The target is an XRE family transcriptional regulator from an unclassified Rhodococcus: MWNKRAVTQKCADAGLTVEEAGKLSGIPDLERQLERTIPLNDHSRALAQILKCSEAELTTADPENWGQVSPTEWGLTPGQ

The starting binder was an antibody Fv: VH: DVQLKQSGSSLVQPSQSLSVTCTVSGFGFSKAIVHWVRQSPGKGLEWLGVILGGGYELYNAAFISRLSITKDNSKSQVFFKMNSLQARDTAIYYCARVERKSPSDFQIAYWGQGTSVTVSS VL: DIQVTQTPSSLSASLGGKVTITCKTSQDAYNWVAWYQHKPGKGPRLLIHYASTLQPGIPSRFSGSGSGRDYSFSISNLEPEDIATYYCLQEPGLGTFGGGTKLEIK

Computed backbone of the complex, before any changes:
């Protein structure tokens, strides 16, 4: 899973919005992907290079660091 | 009102270094993203590198061994240095700033006037 | 290692005519392709971003389209001020310019 809190903080440290970091890394819709998505290996590597950190810092198995499911993506009802 | 002003044209001897200062006006310089691009007669526009708002630098792999981009937030200036110039490095060098219209609407839109660099043969 | 192939490298067209320039990227650009006009003595001018979004103040005779790895840029109703070199920029992966297209109007 993407570690949403870590990715958001690393983008801020670099002086980037999440979408700017996604564009520089070639990751479509990164802000949306932070909501409970498993990164592709090429994506986590590319983002780590842009953000000057390790891939391990951008990912997590701990549910407390996962993003939230957006209710707008599933007909205005919370979904998965 | 964003403007980018570059230091003037230069004639450089082979193997010497180029230094260009880009002075950036407008709000939010400390958060600005500034790219460097050159235009050469044989290759057109070529992306060289970028300095991010946090001071992180990223470079084109072909230039990373001889290129350095730094900044001074108190002066609103970005400094471009390239070492070991040869005749093929004769070009017009530009700094360019990202325009942020919204968190999802941003692109390289503000350009300096260019710095013409001639490397003598 | 991203490659961008821009064709043609040069064009000659009549006033009032239409031209089309293409860029092919070696990887999906996710519509993050921009088009620039470059004239001697000036910095490049952004015309189009996100494949098809026209910059404010740019005439509607400029247009862009495409997706994936294939992108197109067109100028209709050609005017004398359109004499320039045009470049695509693939923005993902730190940015790669196409080789450019030199437009002449006969």
């Amino acid at each position: 899973m993407w570690n949403k809190r870590a990715v958001t903080q690393k983008c801020a440290d670099a002086g980037l919005t999440v979408e700017e970091a996604g564009k520089l890394s070639g990751i479509p819709d990164l802000e949306r992907q932070l909501e409970r998505t498993i990164p592709l290996n090429d994506h986590s590597r590319a983002l780590a290079q842009i953000l000057k950190c390790s891939e391990a810092e951008l990912t997590t198995a701990d549910p407390e660091n996962w993003g939230q499911v957006s209710p707008t993506e599933w007909g205005l009802t919370p979904g998965q | 009102d964003v403007q980018l002003k570059q230091s003037g044209s230069s004639l450089v001897q082979p193997s010497q270094s180029l230094s260009v200062t880009c002075t950036v006006s407008g709000f939010g310089f400390s958060k600005a993203i500034v790219h460097w691009v050159r235009q050469s007669p044989g290759k057109g526009l070529e992306w060289l590198g970028v300095i991010l708002g946090g001071g992180y630098e990223l470079y084109n792999a072909a230039f990373i061994s001889r290129l350095s981009i730094t900044k001074d937030n108190s002066k609103s200036q970005v400094f471009f240095k390239m070492n070991s110039l040869q005749a093929r490095d004769t070009a017009i060098y530009y700094c360019a700033r990202v325009e942020r219209k919204s968190p999802s609407d941003f692109q390289i839109a503000y350009w300096g006037q260019g710095t013409s660099v001639t490397v003598s043969s | 290692d991203i490659q961008v192939t821009q064709t043609p490298s040069s064009l000659s067209a009549s006033l009032g005519g239409k031209v089309t320039i293409t860029c092919k990227t070696s990887q999906d650009a996710y519509n993050w392709v921009a088009w620039y006009q470059h004239k001697p003595g000036k910095g490049p001018r952004l015309l189009i971003h996100y494949a098809s979004t026209l910059q404010p103040g740019i005439p509607s005779r400029f247009s862009g389209s495409g997706s994936g790895r294939d992108y197109s840029f067109s100028i209709s109703n050609l005017e004398p001020e359109d004499i320039a070199t045009y470049y695509c920029l693939q923005e993902p992966g730190l940015g790669t310019f196409g080789g450019g297209t030199k437009l002449e109007i006969k």

The site spanned the target's helices and loops around A14 to P28 and I50 to K52. VH covered A14, L16, the acidic E19 and E20, and I50 to K52. VL lay along G22 to P28, and both chains met at K23. Binder residues are marked VH or VL and numbered sequentially along each chain; unmarked residues belong to the target. None of these antibodies was made or assayed, so all structures and outcomes are computed predictions.

Each variant was built on the best design so far, called the parent sequence, and compared with it.

## Variant 1: VH F106->D

VH F106, in CDR-H3, rested against E19, E20 and K23, and its backbone hydrogen-bonded to K23. With aspartate there, predicted binding was far weaker. No reliable bound structure emerged, but the substitution probably removed a broad packing surface while bringing negative charge close to the glutamates.

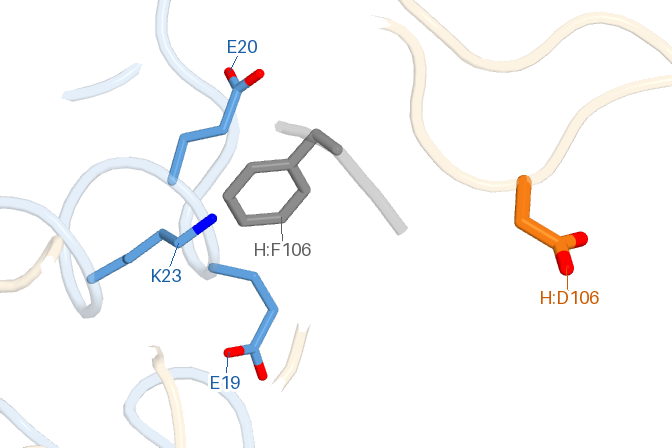
VH F106->D overlaid on the parent's pose, with the old side chain gray, the new one orange, and target E19, E20 and K23 blue. Each close-up shows one of several predicted models, with close polar atoms joined by dashes; the text counts only contacts that most of the models share.

## Variant 2: VL W32->G

The indole of VL W32, in CDR-L1, lay against G22, K23 and I27. The glycine variant scored far below the parent sequence and could not be placed with confidence. Lacking a side chain, glycine presumably left this patch uncovered and loosened the loop.

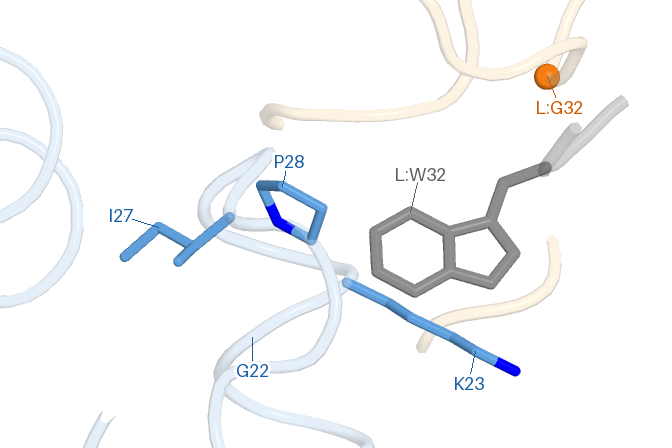
VL W32->G beside target G22, K23, I27 and P28.

## Variant 3: VH E57->R + VL E91->A

VH E57, in CDR-H2, hydrogen-bonded to K52 through its backbone, while VL E91, in CDR-L3, formed a salt bridge with K23. The pair came out far behind in the prediction, with an uncertain binding mode. Taking away K23's charge partner is a plausible cause, though arginine near the positive K52 may also have contributed.

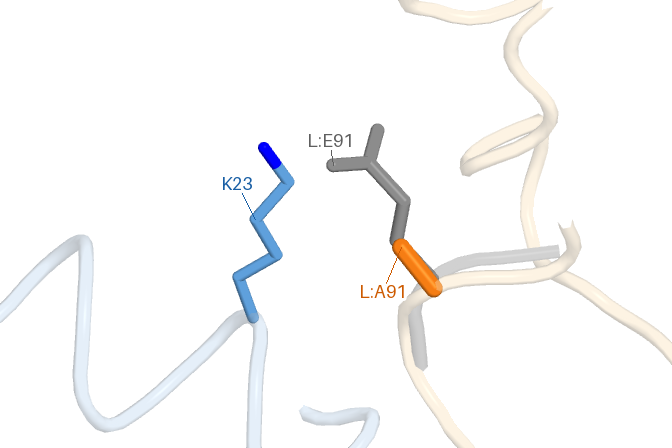
VL E91->A overlaid on the parent's pose, with target K23.

## Variant 4: VH S104->K + VL P92->A

VH S104, in CDR-H3, had no lasting contact with the target, and VL P92, in CDR-L3, only grazed K23, L24 and G26. Predicted affinity increased, and this variant became the parent sequence.

The lysine found no steady partner, and the alanine just brushed K23 and G26. Nearby, VL G93 switched its backbone hydrogen bond from L24 to K23, VL W32 lost contact with G22, and VL L94 with I50. Removing proline may have let CDR-L3 settle differently, or the added positive charge may have suited the target's acidic patch. Neither substitution was tried alone.

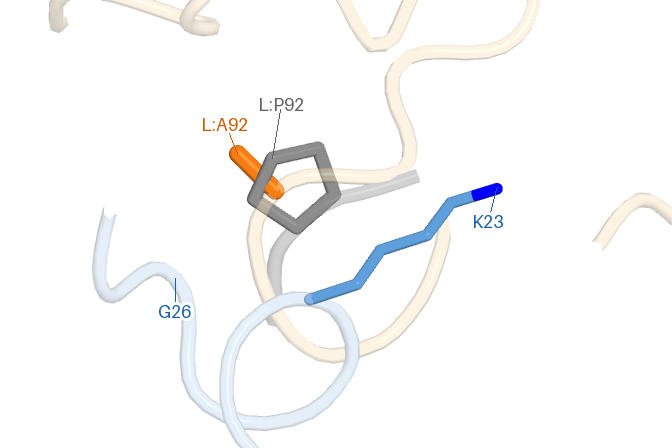
VL P92->A near target K23 and G26.

## Variant 5: VH E57->T + VH P103->K

VH E57 still made its backbone hydrogen bond to K52, whereas VH P103, in CDR-H3, did not consistently touch the target. This variant scored above the parent sequence, and both substitutions were carried forward.

VH T57 kept the backbone bond, VH K103 formed a salt bridge with E31, and VH Y56 gained contact with D13. The new charge pair is the most visible explanation, although threonine may share the credit.

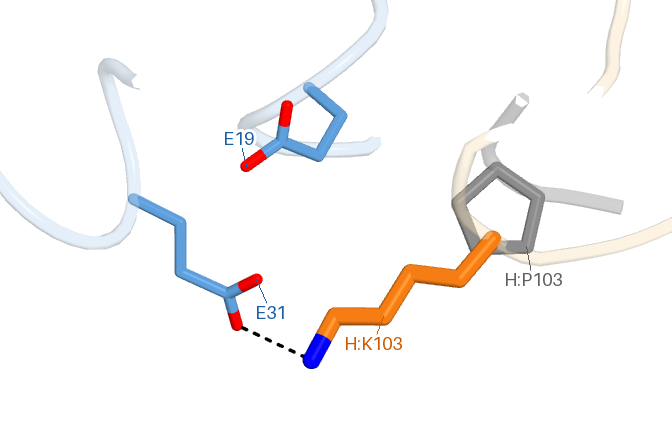
VH P103->K with target E19 and E31.

## Variant 6: VH L58->H

VH L58, in CDR-H2, made a hydrophobic contact with I50. Histidine was predicted to be helpful and joined the parent sequence. It still packed against I50, but also hydrogen-bonded to that residue's backbone and reached K52. A ring with polar nitrogens probably suits a spot where a nonpolar side chain lies beside exposed backbone.

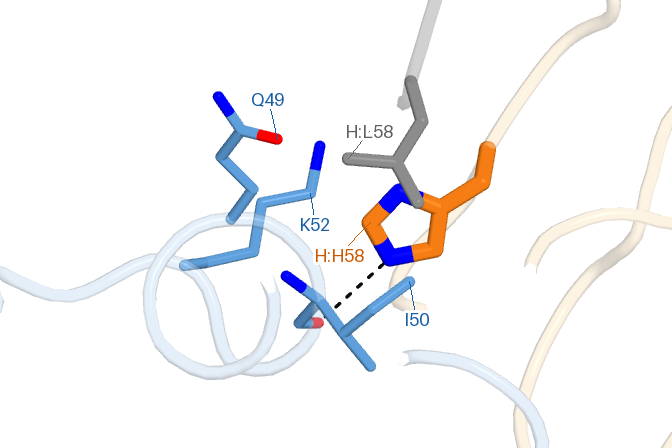
VH L58->H beside target Q49, I50 and K52.

## Variant 7: VH G54->K + VH F106->D

VH G54, in CDR-H2, shared a backbone-to-backbone hydrogen bond with A14, and VH F106 covered E19, E20 and K23. Predicted affinity decreased, so neither substitution was kept.

VH K54 lay against D13, A14 and G15 without the hydrogen bond, and VH L52 lost contact with A14. VH D106 retained the backbone bond to K23 but packed only against E20, placing like charges together. Given variant 1, aspartate was the likelier source of harm.

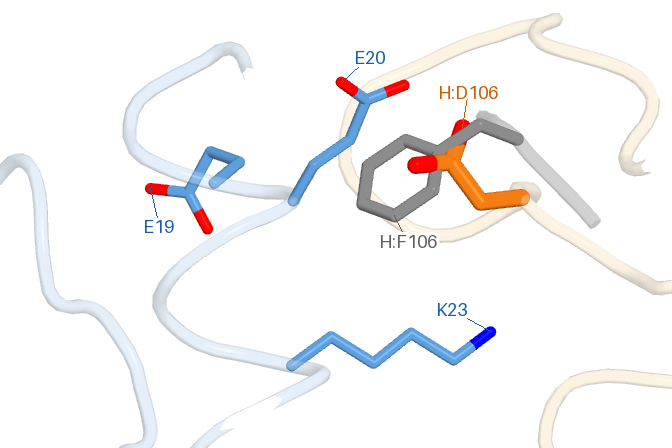
VH F106->D facing target E19, E20 and K23.

## Variant 8: VH G53->P + VH G54->K

In CDR-H2, VH G53 lightly touched A14 and G15, next to the backbone bond between VH G54 and A14. The variant came out level in the prediction, and the parent sequence stayed.

Proline packed against G15, while lysine touched D13 and A14 and preserved the bond. However, packing was lost between VH L52 and A14, VH R100 and E20, and VH K104 and E19, a contact the parent had by then acquired. Gains and losses may have cancelled.

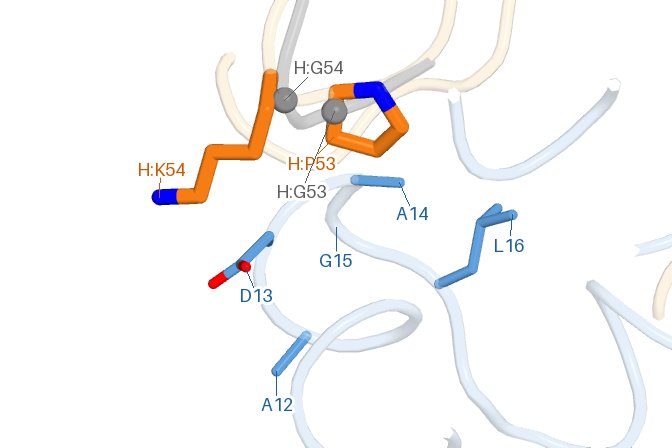
VH G53->P + VH G54->K along target A12 to L16.

## Variant 9: VH A32->S

VH A32, in CDR-H1, made no persistent contact with the target. Serine was predicted to be harmless but offered no gain and was not adopted. It found no partner either, so its hydroxyl probably had little to contribute.

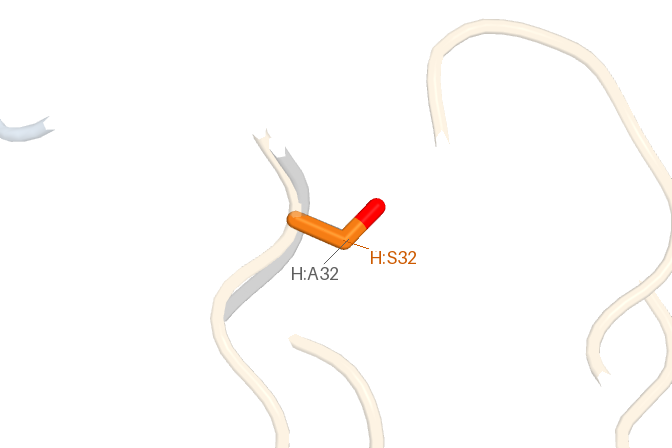
VH A32->S, with no target residue near enough to be drawn.

## Variant 10: VH G53->P + VH K101->F

VH G53 skimmed A14 and G15, and VH K101, in CDR-H3, had no regular target partner. Predicted binding was about the same, leaving the parent sequence in place.

Proline again met G15, while phenylalanine did not engage the target. VH K104 gained a salt bridge with D29, but VH L52 left A14 and VH R100 lost its hydrogen bond to the G15 backbone. This looks like another even exchange.

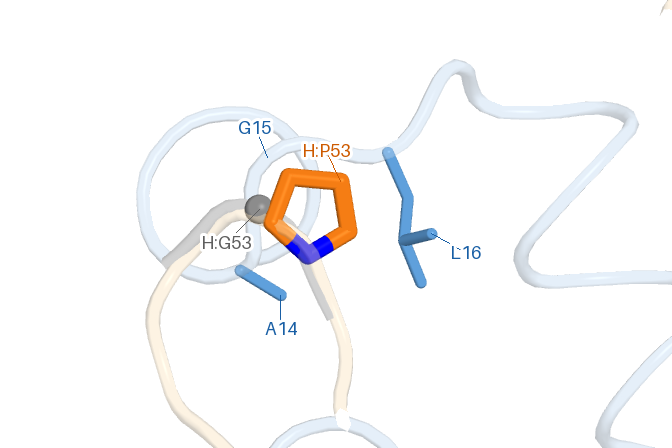
VH G53->P beside target A14, G15 and L16.

## Variant 11: VH G53->P

Here VH G53, with its faint contact to A14 and G15, was replaced alone. Predicted affinity hardly moved, and proline was not retained. Its packing against G15 again came at the cost of the VH L52 contact with A14 and the VH R100 bond to G15. Proline alone thus reproduced that trade, suggesting that VH K101->F had mattered little.

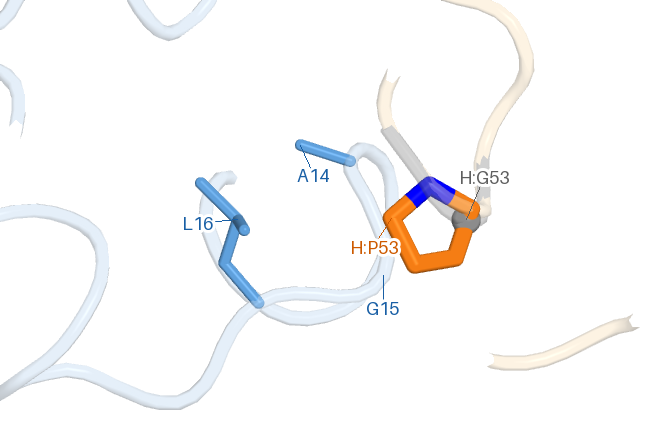
VH G53->P with target A14, G15 and L16.

## Variant 12: VH G54->K + VH R100->P

VH G54 bonded to the A14 backbone. VH R100, in CDR-H3, hydrogen-bonded to the G15 backbone and lay against E20 in a salt bridge. Together, the substitutions were predicted to be very harmful.

VH K54 kept the backbone bond and touched D13 to G15, but VH P100 made no steady contact, and VH L52 lost A14. Since the same lysine was tolerated in variant 8, replacing arginine with a rigid, uncharged residue probably did most of the damage.

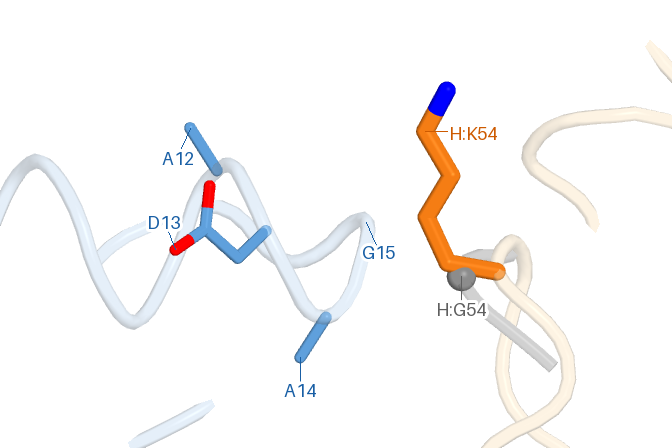
VH G54->K next to target A12 to G15.

## Variant 13: VH G54->V + VH F106->N

VH G54 sat backbone to backbone with A14, and VH F106 spread across E19, E20 and K23. This variant scored far below the parent sequence and gave no dependable complex. Asparagine is neutral, which hints that losing the aromatic ring is costly even without charge repulsion. Branched valine could also have strained CDR-H2, so the cause remains unresolved.

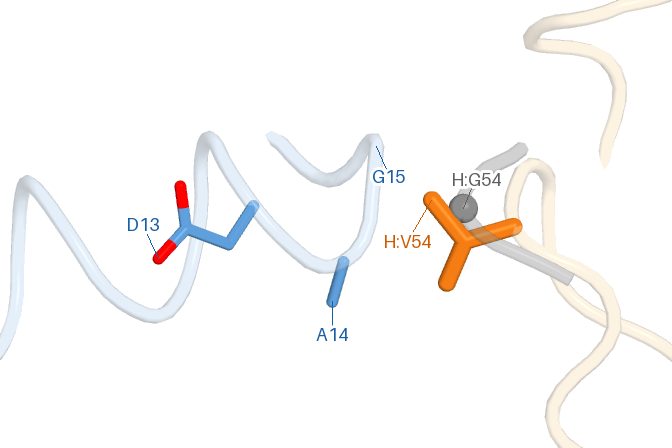
VH G54->V near target D13, A14 and G15.

## Variant 14: VH Y56->F

VH Y56, in CDR-H2, nestled among D13, A14, L51 and K52. Phenylalanine roughly tied with it in the prediction, and the parent sequence kept tyrosine. The same contacts persisted, suggesting that the ring matters more than its hydroxyl.

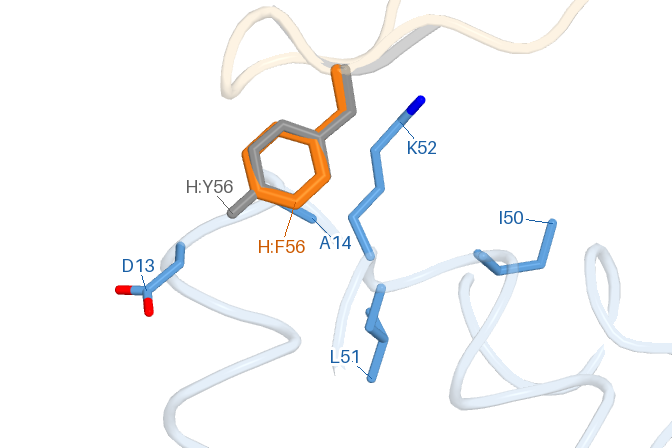
VH Y56->F among target D13, A14, I50, L51 and K52.

## Variant 15: VH L52->W + VH Y56->H

In CDR-H2, VH L52 fitted against A14 and L16, while VH Y56 spanned D13, A14, L51 and K52. Predicted affinity decreased sharply, and no trustworthy pose was found. Tryptophan may have been too bulky, or the smaller, more polar histidine may have packed poorly.

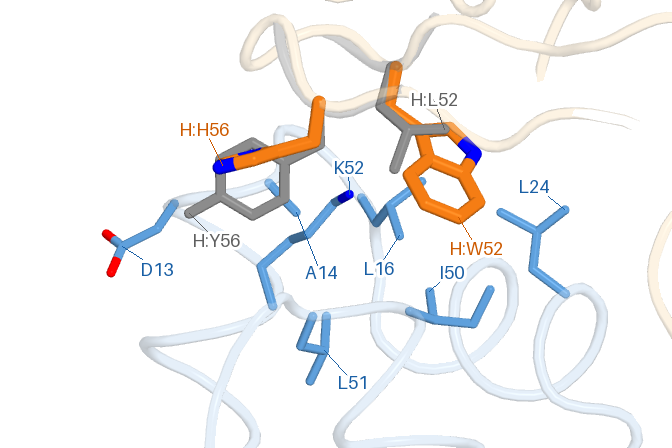
VH L52->W + VH Y56->H overlaid on the parent's pose, near target D13, A14, L16, L51 and K52.

## The resulting design

The best design was variant 6, carrying VH E57->T + VH L58->H + VH P103->K + VH S104->K + VL P92->A. Its interface was confidently modelled, and its predicted binding was far stronger than that of the starting antibody.

Its sequence was: VH: DVQLKQSGSSLVQPSQSLSVTCTVSGFGFSKAIVHWVRQSPGKGLEWLGVILGGGYTHYNAAFISRLSITKDNSKSQVFFKMNSLQARDTAIYYCARVERKSKKDFQIAYWGQGTSVTVSS VL: DIQVTQTPSSLSASLGGKVTITCKTSQDAYNWVAWYQHKPGKGPRLLIHYASTLQPGIPSRFSGSGSGRDYSFSISNLEPEDIATYYCLQEAGLGTFGGGTKLEIK

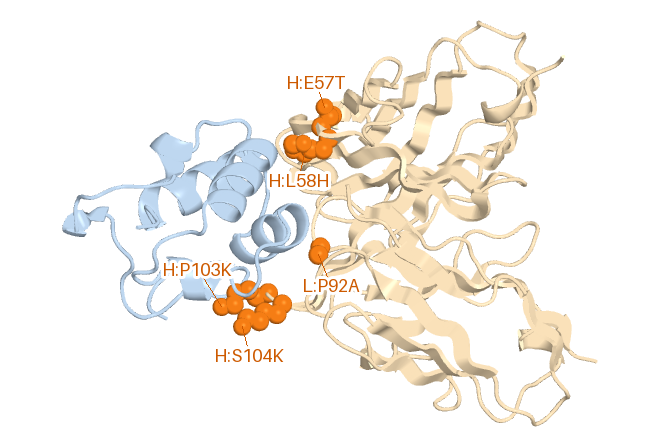
The final complex, with the target pale blue, the binder pale orange, and side chains that differ from the start as orange spheres.

## What this target wants from a binder

The predictions favor large aromatic side chains at VH 106 and VL 32, both against K23. They also support keeping VL E91 paired with K23 and VH R100 with E20, although these were changed only in combinations. In CDR-H2, they favor leucine at VH 52, tyrosine or phenylalanine at VH 56, and histidine at VH 58, where it can both pack and hydrogen-bond. Lysines at VH 103 and VH 104, facing E31 and E19, belong to the favored design, but their predicted gains were shared with VH T57 and VL A92, respectively.

The predictions argue against an acid at VH 106, stripping the side chain from VL 32, or combining a bulkier VH 52 with a more polar VH 56. Extra packing at VH 53 and VH 54 brought no computed advantage, probably because it displaced contacts that were already useful.